# Nanobody design against a DksA/TraR zinc finger protein

The target is a zinc finger DksA/TraR C4-type domain-containing protein from the Terrabacteria group.

Target sequence: MEATKISELRRALEQRQTEIQAEVDRMGDEIRSIGQDQGDEKGSLGNHFAEDGTNVTEAERLSTIGDDLREVLAQIEGAIGRLDDGTYGACQRCGKPINPERLEAFPYVAYDIDCQTILERENALRAGR

Starting nanobody, numbered sequentially along the chain: QVQLQESGGGLVQAGGSLRLSCAASGNTLLINAMGWYRQAPGKERELVASIAFDARIKYADSVKGRFTISRDNAKNTVYLQMNSLKPEDTAVYYCAALSSPNYPADPWDDIEDLYWGQGTQVTVSS

Structure prediction before any mutation:
Amino acid sequence: MEATKISELRRALEQRQTEIQAEVDRMGDEIRSIGQDQGDEKGSLGNHFAEDGTNVTEAERLSTIGDDLREVLAQIEGAIGRLDDGTYGACQRCGKPINPERLEAFPYVAYDIDCQTILERENALRAGR
Amino acid sequence: QVQLQESGGGLVQAGGSLRLSCAASGNTLLINAMGWYRQAPGKERELVASIAFDARIKYADSVKGRFTISRDNAKNTVYLQMNSLKPEDTAVYYCAALSSPNYPADPWDDIEDLYWGQGTQVTVSS
Repeated sequence: MEATKISELRRALEQRQTEIQAEVDRMGDEIRSIGQDQGDEKGSLGNHFAEDGTNVTEAERLSTIGDDLREVLAQIEGAIGRLDDGTYGACQRCGKPINPERLEAFPYVAYDIDCQTILERENALRAGR
Repeated sequence: QVQLQESGGGLVQAGGSLRLSCAASGNTLLINAMGWYRQAPGKERELVASIAFDARIKYADSVKGRFTISRDNAKNTVYLQMNSLKPEDTAVYYCAALSSPNYPADPWDDIEDLYWGQGTQVTVSS
């Protein structure tokens, strides 16, 4: 891969990383705002965490979305590392080239479709699903 | 969260056409597949058409050649062009979206992981 192409991909990945980090920060602000609504008064530990089930459920939803976004941030860091070490575009499980359309849509994926299927099946078995 | 808004349903005569639209809003950064399911009264919800954002498209056998799914990436919107409609196409049509940090090989296998619209009625009269 040419040095100019590597630099362009790195810059695109870093731009995406910035977008996702901004959304993670926004979700964190929303979660803190929900906590302040529940704890209108200062101070009491514990008593405010479960008093409004709707607010707790919303905070849990936002936290789950935030966890997913942080997982994508980790994938982007991995893809940048693969650009640096010359392994970008190879499936990290089987070593075969990842389909170009898949990389064009999702430049930070680490696995081809077949290996993604295997990993999903393995994760489902570990979770008892 | 992801919200899905369908439009374009209605009453049409057999042989006619309809075009459904579904716009996704909210936390759409991780949407990587969208599609259409349908449910007729007394039946289970079934996949009609789907498009993964890496260009994979899937159709139910009963609609191949008649329905076409397409996507507008800039708007997080998918369309279902339904031609040569038959009375057996009568159903509530639901938009579905997968939002995931991973790009699953088959986003259609586990409907628990999908976001759903409220549905739009399509009625095909004979």

All structures and effects on binding described here are computed predictions rather than measurements.

1. The first variant makes L29Y, L30F and P104R in the starting nanobody. In CDR1, L29 packs against target E23 and L69 and hydrogen-bonds through its backbone to R16, while L30 rests on target D68, L69 and V72. In CDR3, P104 grazes target Q116 and E120. The predicted effect is to reduce binding, so the start remains the current lead. No reliable pose emerges, and the loss cannot be assigned to any one mutation.

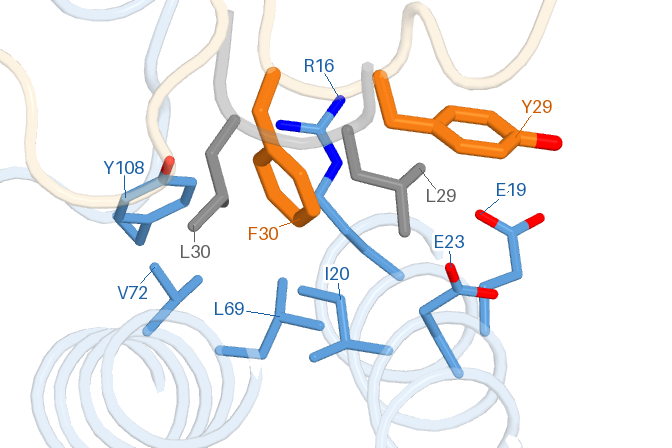
L29Y and L30F near target R16, E23, L69 and V72, with old side chains gray, new ones orange and target residues blue. Each close-up shows one of several predicted models, with close polar atoms joined by dashes; the text follows the consensus of the predictions, so the two can differ.

2. F53I replaces a CDR2 ring that lies against target F106. If it goes ahead, the current lead is expected to remain the better binder, so it is dropped. The variant cannot be placed with confidence. Isoleucine is hydrophobic too, but its shorter, branched shape may cover the target ring less well.

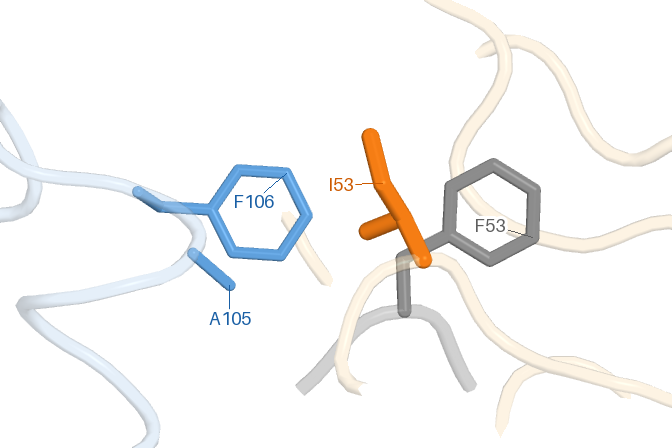
F53I beside target A105 and F106.

3. A105S adds a hydroxyl to a CDR3 residue that touches target T117 and makes a backbone hydrogen bond to E120. The mutation is predicted to be affinity-neutral and is not kept. Serine retains those contacts, reaches target I113 and adds hydrogen bonds to T117 and E120. These bonds may only repay the cost of taking the hydroxyl out of water.

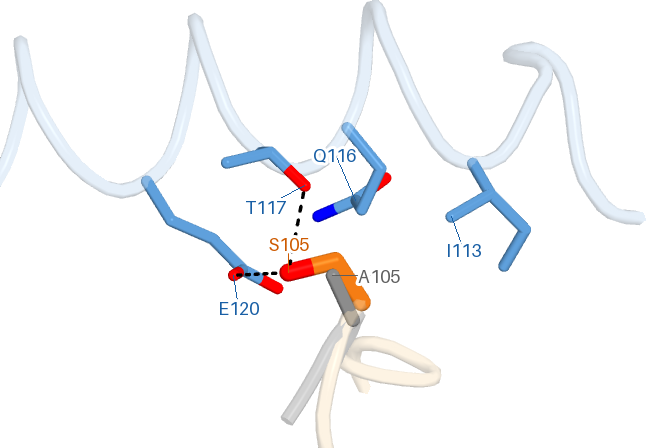
A105S with target I113, Q116, T117 and E120.

4. P101I changes a CDR3 proline that sits against target D68 and E71, its backbone bonded to Q75. Modelled binding persists about unchanged, and proline stays. Isoleucine preserves these contacts and adds target V72, while binder N102 gains a backbone hydrogen bond to target Q116. The site seems to accept a larger side chain without rewarding it.

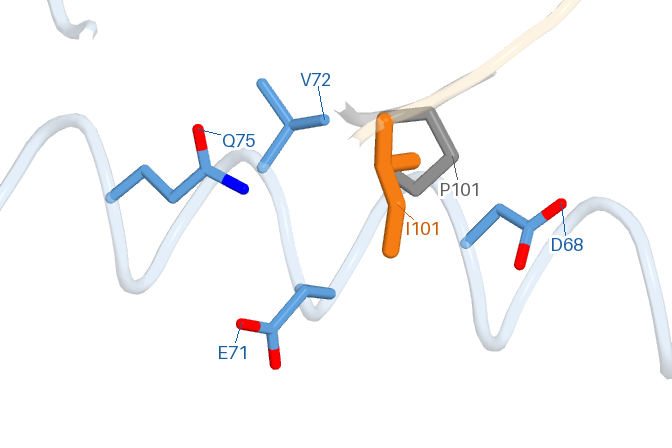
P101I with target D68, E71, V72 and Q75.

5. L29F, L30I and F53R alter the two leucines lying across target E23, D68, L69 and V72, and the ring against target F106. Their computed effect is to weaken binding, and none is retained. There is no dependable pose to inspect. Poorer CDR1 packing or a new positive charge near target R102 could each contribute.

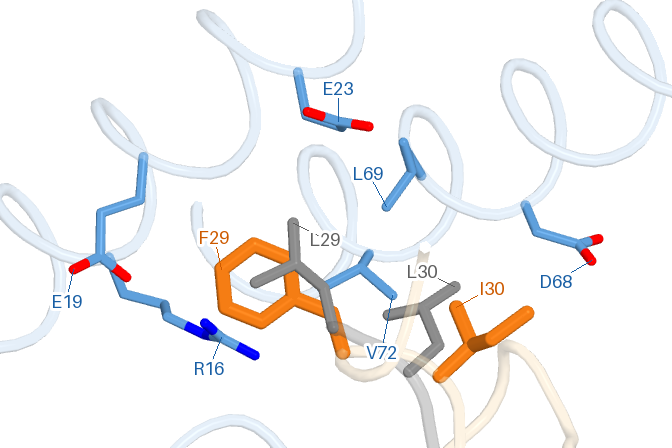
L29F and L30I laid onto the earlier pose, near target R16, E23, L69 and V72.

6. L30D, N32S and F53M replace the leucine on target D68, L69 and V72 and two residues touching target F106. With these mutations made, the current lead is still predicted to bind better, and it stands. The variant's placement is uncertain. Aspartate seems a poor match for a hydrophobic patch edged by an acid, though its effect is not isolated.

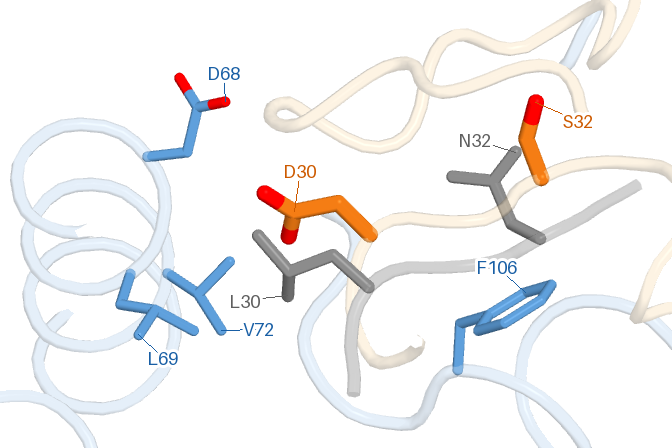
L30D and N32S laid onto the earlier pose, near target D68, L69, V72 and F106.

7. Y103P removes a CDR3 tyrosine that packs against target F106, Y108 and V109, hydrogen-bonds to Y108 and makes a backbone bond to R102. It is predicted to be strongly affinity-enhancing, and the variant becomes the current lead. Proline keeps everything but the bond to target Y108, and binder N102 gains hydrogen bonds to target E71 and Q75. Because proline restricts the backbone, it may hold the loop in a shape that presents its neighbor to the target helix.

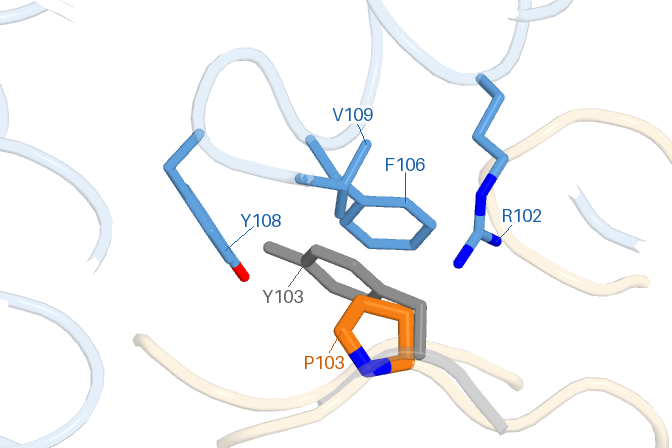
Y103P with target R102, F106, Y108 and V109.

8. P103T, P104N and A105G rewrite three consecutive CDR3 residues. P103 covers target F106, Y108 and V109, P104 skims target Q116 and E120, and binder A105 contacts target Q116, T117 and E120. Predicted binding holds roughly level, so the current lead is unchanged. The variant adopts a different pose, with all three new residues brushing target I113 and the glycine also near target E101. Such light contacts do not explain the tie.

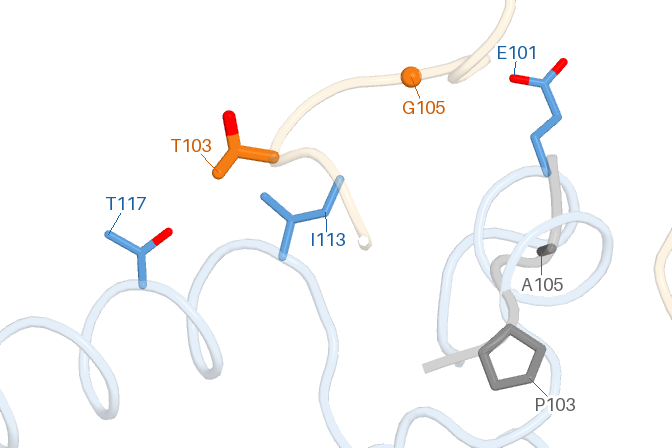
P103T and A105G near target E101, I113 and T117, with the old binder laid onto the new pose.

9. N27D, N32F and N102Q come together. N27 lies loosely by target E23, R26, M27 and I65, N32 touches target F106, and N102 bonds to target E71 and Q75. The predicted effect is a large reduction in binding, and the variant is discarded. D27 forms a salt bridge with target R26 but also approaches the like-charged E23, while F32 still meets target F106. Q102 bonds only to target E71, and binder L30 loses target V72. Repulsion and the lost contacts plausibly outweigh the salt bridge.

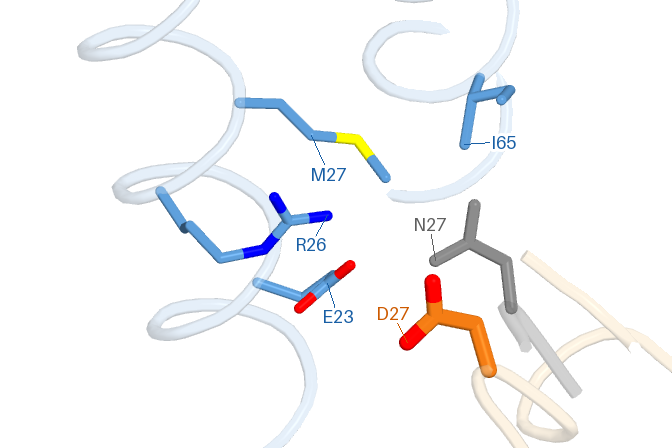
N27D with target E23, R26, M27 and I65.

10. P104L replaces the proline at the fringe of target Q116 and E120. If it is made, the current lead is expected to be much the better binder, so proline stays. No trustworthy pose results. Since P104 makes so little contact, its value probably lies in shaping CDR3 for this pose.

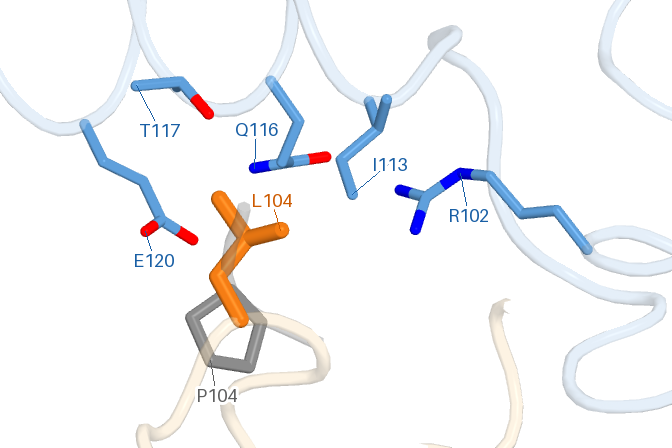
P104L near target R102, I113, Q116 and E120.

11. L30Y, R56N and N102W span all three loops. L30 rests on target D68, L69 and V72, R56 touches target I113 close to the like-charged R102, and N102 bonds to target E71 and Q75. The set is computed to be strongly affinity-reducing and is dropped. Without a settled pose the cause is unclear, although tryptophan cannot reproduce the paired donor and acceptor of an asparagine amide.

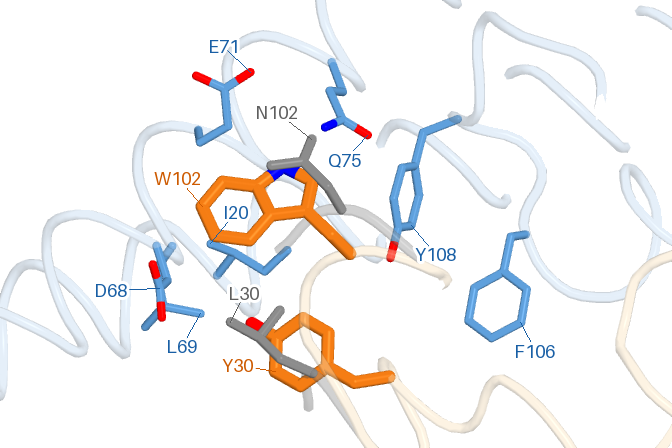
L30Y and N102W near target D68, L69, E71 and Q75.

12. This variant combines L29Q, P104N and A105D. L29 contacts target R16, I20, E23 and L69, P104 makes only glancing contact, and binder A105 meets target Q116, T117 and E120. Modelled binding deteriorates sharply, and nothing carries forward. Q29 hydrogen-bonds to target R16 and E19, and N104 to target T117 and the I113 backbone. However, D105 sits near target E120, and binder N102 loses its bond to target Q75. The added polar bonds may not compensate for charge repulsion and a looser loop.

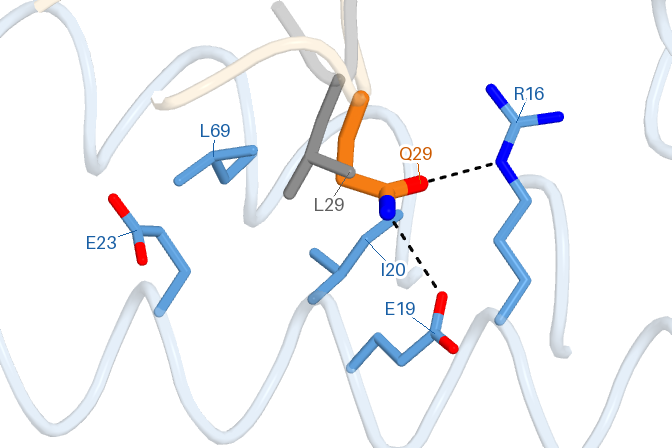
L29Q with target R16, E19, I20, E23 and L69.

13. A105G alone trims the binder residue that packs against target Q116 and T117 and bonds through its backbone to E120. Its predicted effect is to improve binding, making this variant the current lead. The pose shifts, and the glycine backbone bonds to target N99. Binder I31 and N32 gain hydrogen bonds to target R16, and binder L29 reaches target E19. Binder L29, L30 and F53 lose target L69, V72 and F106, respectively. Glycine's small size and flexibility may let the nanobody settle differently.

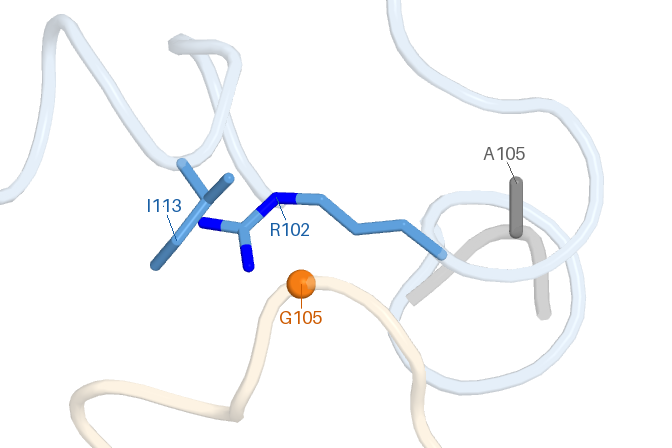
A105G near target R102 and I113, with the old binder laid onto the new pose.

14. R56G removes a CDR2 arginine that now forms a salt bridge with target E104, close to the like-charged K5. If it goes ahead, the current lead is predicted to be the stronger binder, so arginine stays. Glycine hardly reaches target E104. Binder G105 and D106 also lose their bonds to target N99, and binder P107 leaves target E101, suggesting that the salt bridge helps steady this pose.

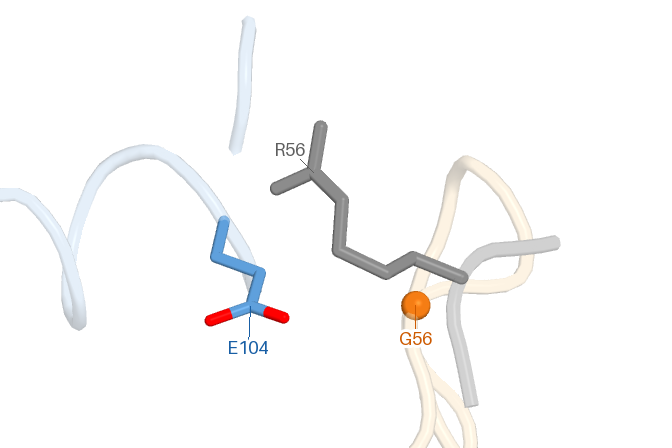
R56G beside target E104.

15. F53L replaces a ring that, in the shifted pose, lies against target A12, L13, R16 and P107. The mutation is predicted to be affinity-reducing and is set aside. Leucine holds only target R16 and P107. Binder K58, S100 and P101 pick up contacts, but binder N32 loses its bond to target R16 and binder R56 its salt bridge. Leucine appears to fill this site less completely than phenylalanine.

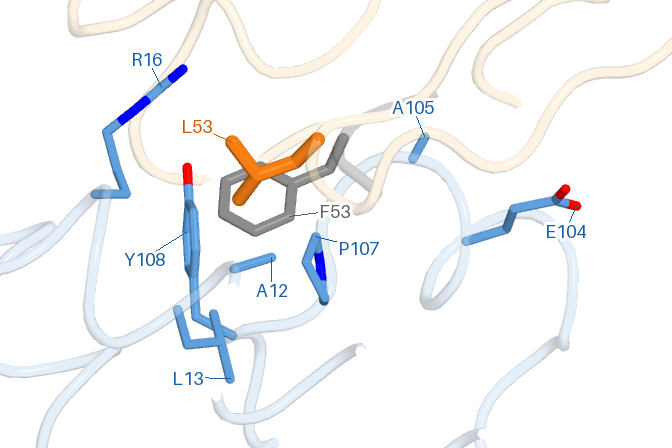
F53L with target A12, L13, R16 and P107.

16. L30F, F53L and P107V are made together. L30 touches target D68 and L69, F53 covers target A12, L13, R16 and P107, and binder P107 rests on target E101, R102 and A105. Predicted binding improves, and all three enter the current lead. The pose shifts again: F30 spans target I20, L69 and V72, L53 meets target A105 and F106, and binder D54 regains a salt bridge with target R102. Binder V107 has no consistent partner. Fuller hydrophobic packing may explain the gain, but no single mutation can be credited. F53L, unfavorable alone, faces a different surface here.

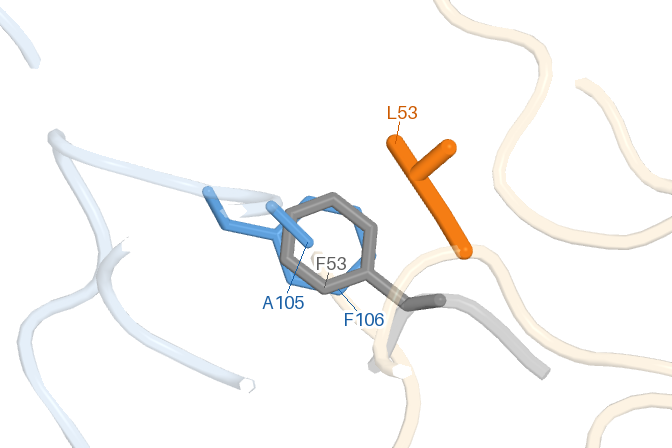
F53L near target A105 and F106, with the old binder laid onto the new pose.

17. P103T alone replaces the proline against target F106, Y108 and V109. Its computed effect is to reduce binding greatly, so proline is retained. No convincing pose is found. Threonine probably gives up both loop rigidity and nonpolar fit. It is tolerated in variant 8, but with different accompanying residues and in another pose.

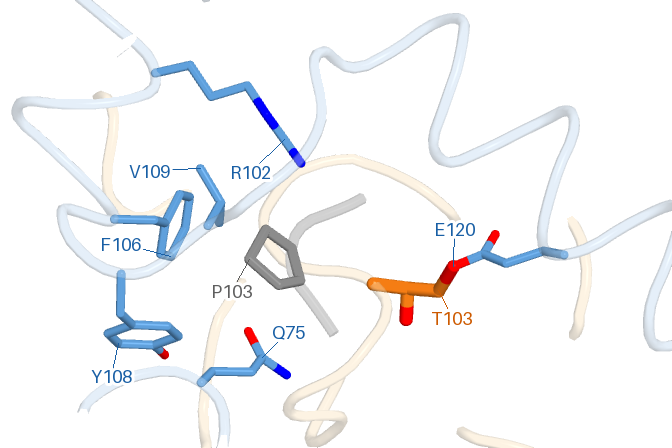
P103T near target R102, F106, Y108 and V109.

18. D54L removes the CDR2 aspartate that packs against target R102 and F106 and pairs with the charge of R102. With it in place, the current lead is expected to be by far the better binder, and the mutation is dropped. The pose shifts, placing L54 against target L9, E104 and P107, with a backbone bond to E104. Binder L29 and I31 gain contacts, but binder F30 loses target I20 and binder L53 loses target A105 and F106. The salt bridge likely anchors the current lead's orientation.

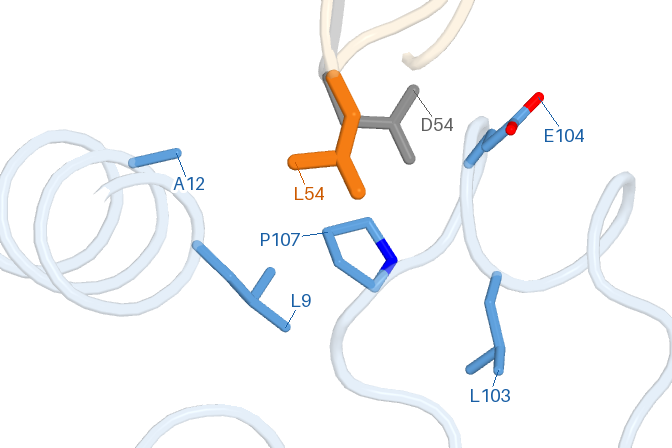
D54L near target L9, E104 and P107, with the old binder laid onto the new pose.

The best design overall is variant 16, which carries L30F, F53L, Y103P, A105G and P107V. It is predicted to bind far better than the start, with a confidently modelled interface.

Final sequence: QVQLQESGGGLVQAGGSLRLSCAASGNTLFINAMGWYRQAPGKERELVASIALDARIKYADSVKGRFTISRDNAKNTVYLQMNSLKPEDTAVYYCAALSSPNPPGDVWDDIEDLYWGQGTQVTVSS

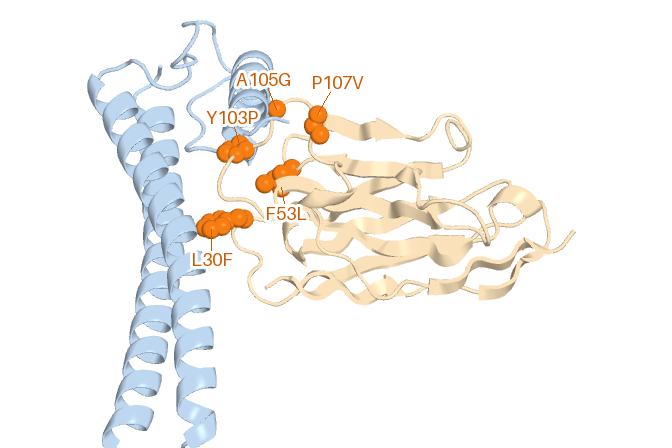
The final complex, with the target pale blue, the binder pale orange and side chains that differ from the start as orange spheres.

The predictions favor a binder that covers two hydrophobic areas of this target. On the helical surface formed by target I20, L69 and V72, phenylalanine fits at binder position 30, at least alongside the other final mutations, with binder L29 bonding through its backbone to target R16. Around target F106, Y108 and V109, the favored arrangement is proline at binder 103, with binder N32 and a hydrophobic residue at 53 also meeting the F106 ring. Proline at binder 104 and glycine at 105 appear to give CDR3 a suitable shape.

The favored polar anchors are an aspartate at binder 54 facing target R102 and an asparagine at binder 102 bridging target E71 and Q75. Extra hydrogen bonds elsewhere do not by themselves improve predicted binding. The predictions argue against replacing binder P103 or P104 alone, or exchanging D54 for a nonpolar residue. Less firmly, because the evidence comes from combined mutations, they disfavor larger side chains at binder 102 and acids at binder 27, 30 or 105, near target E23, D68 and E120.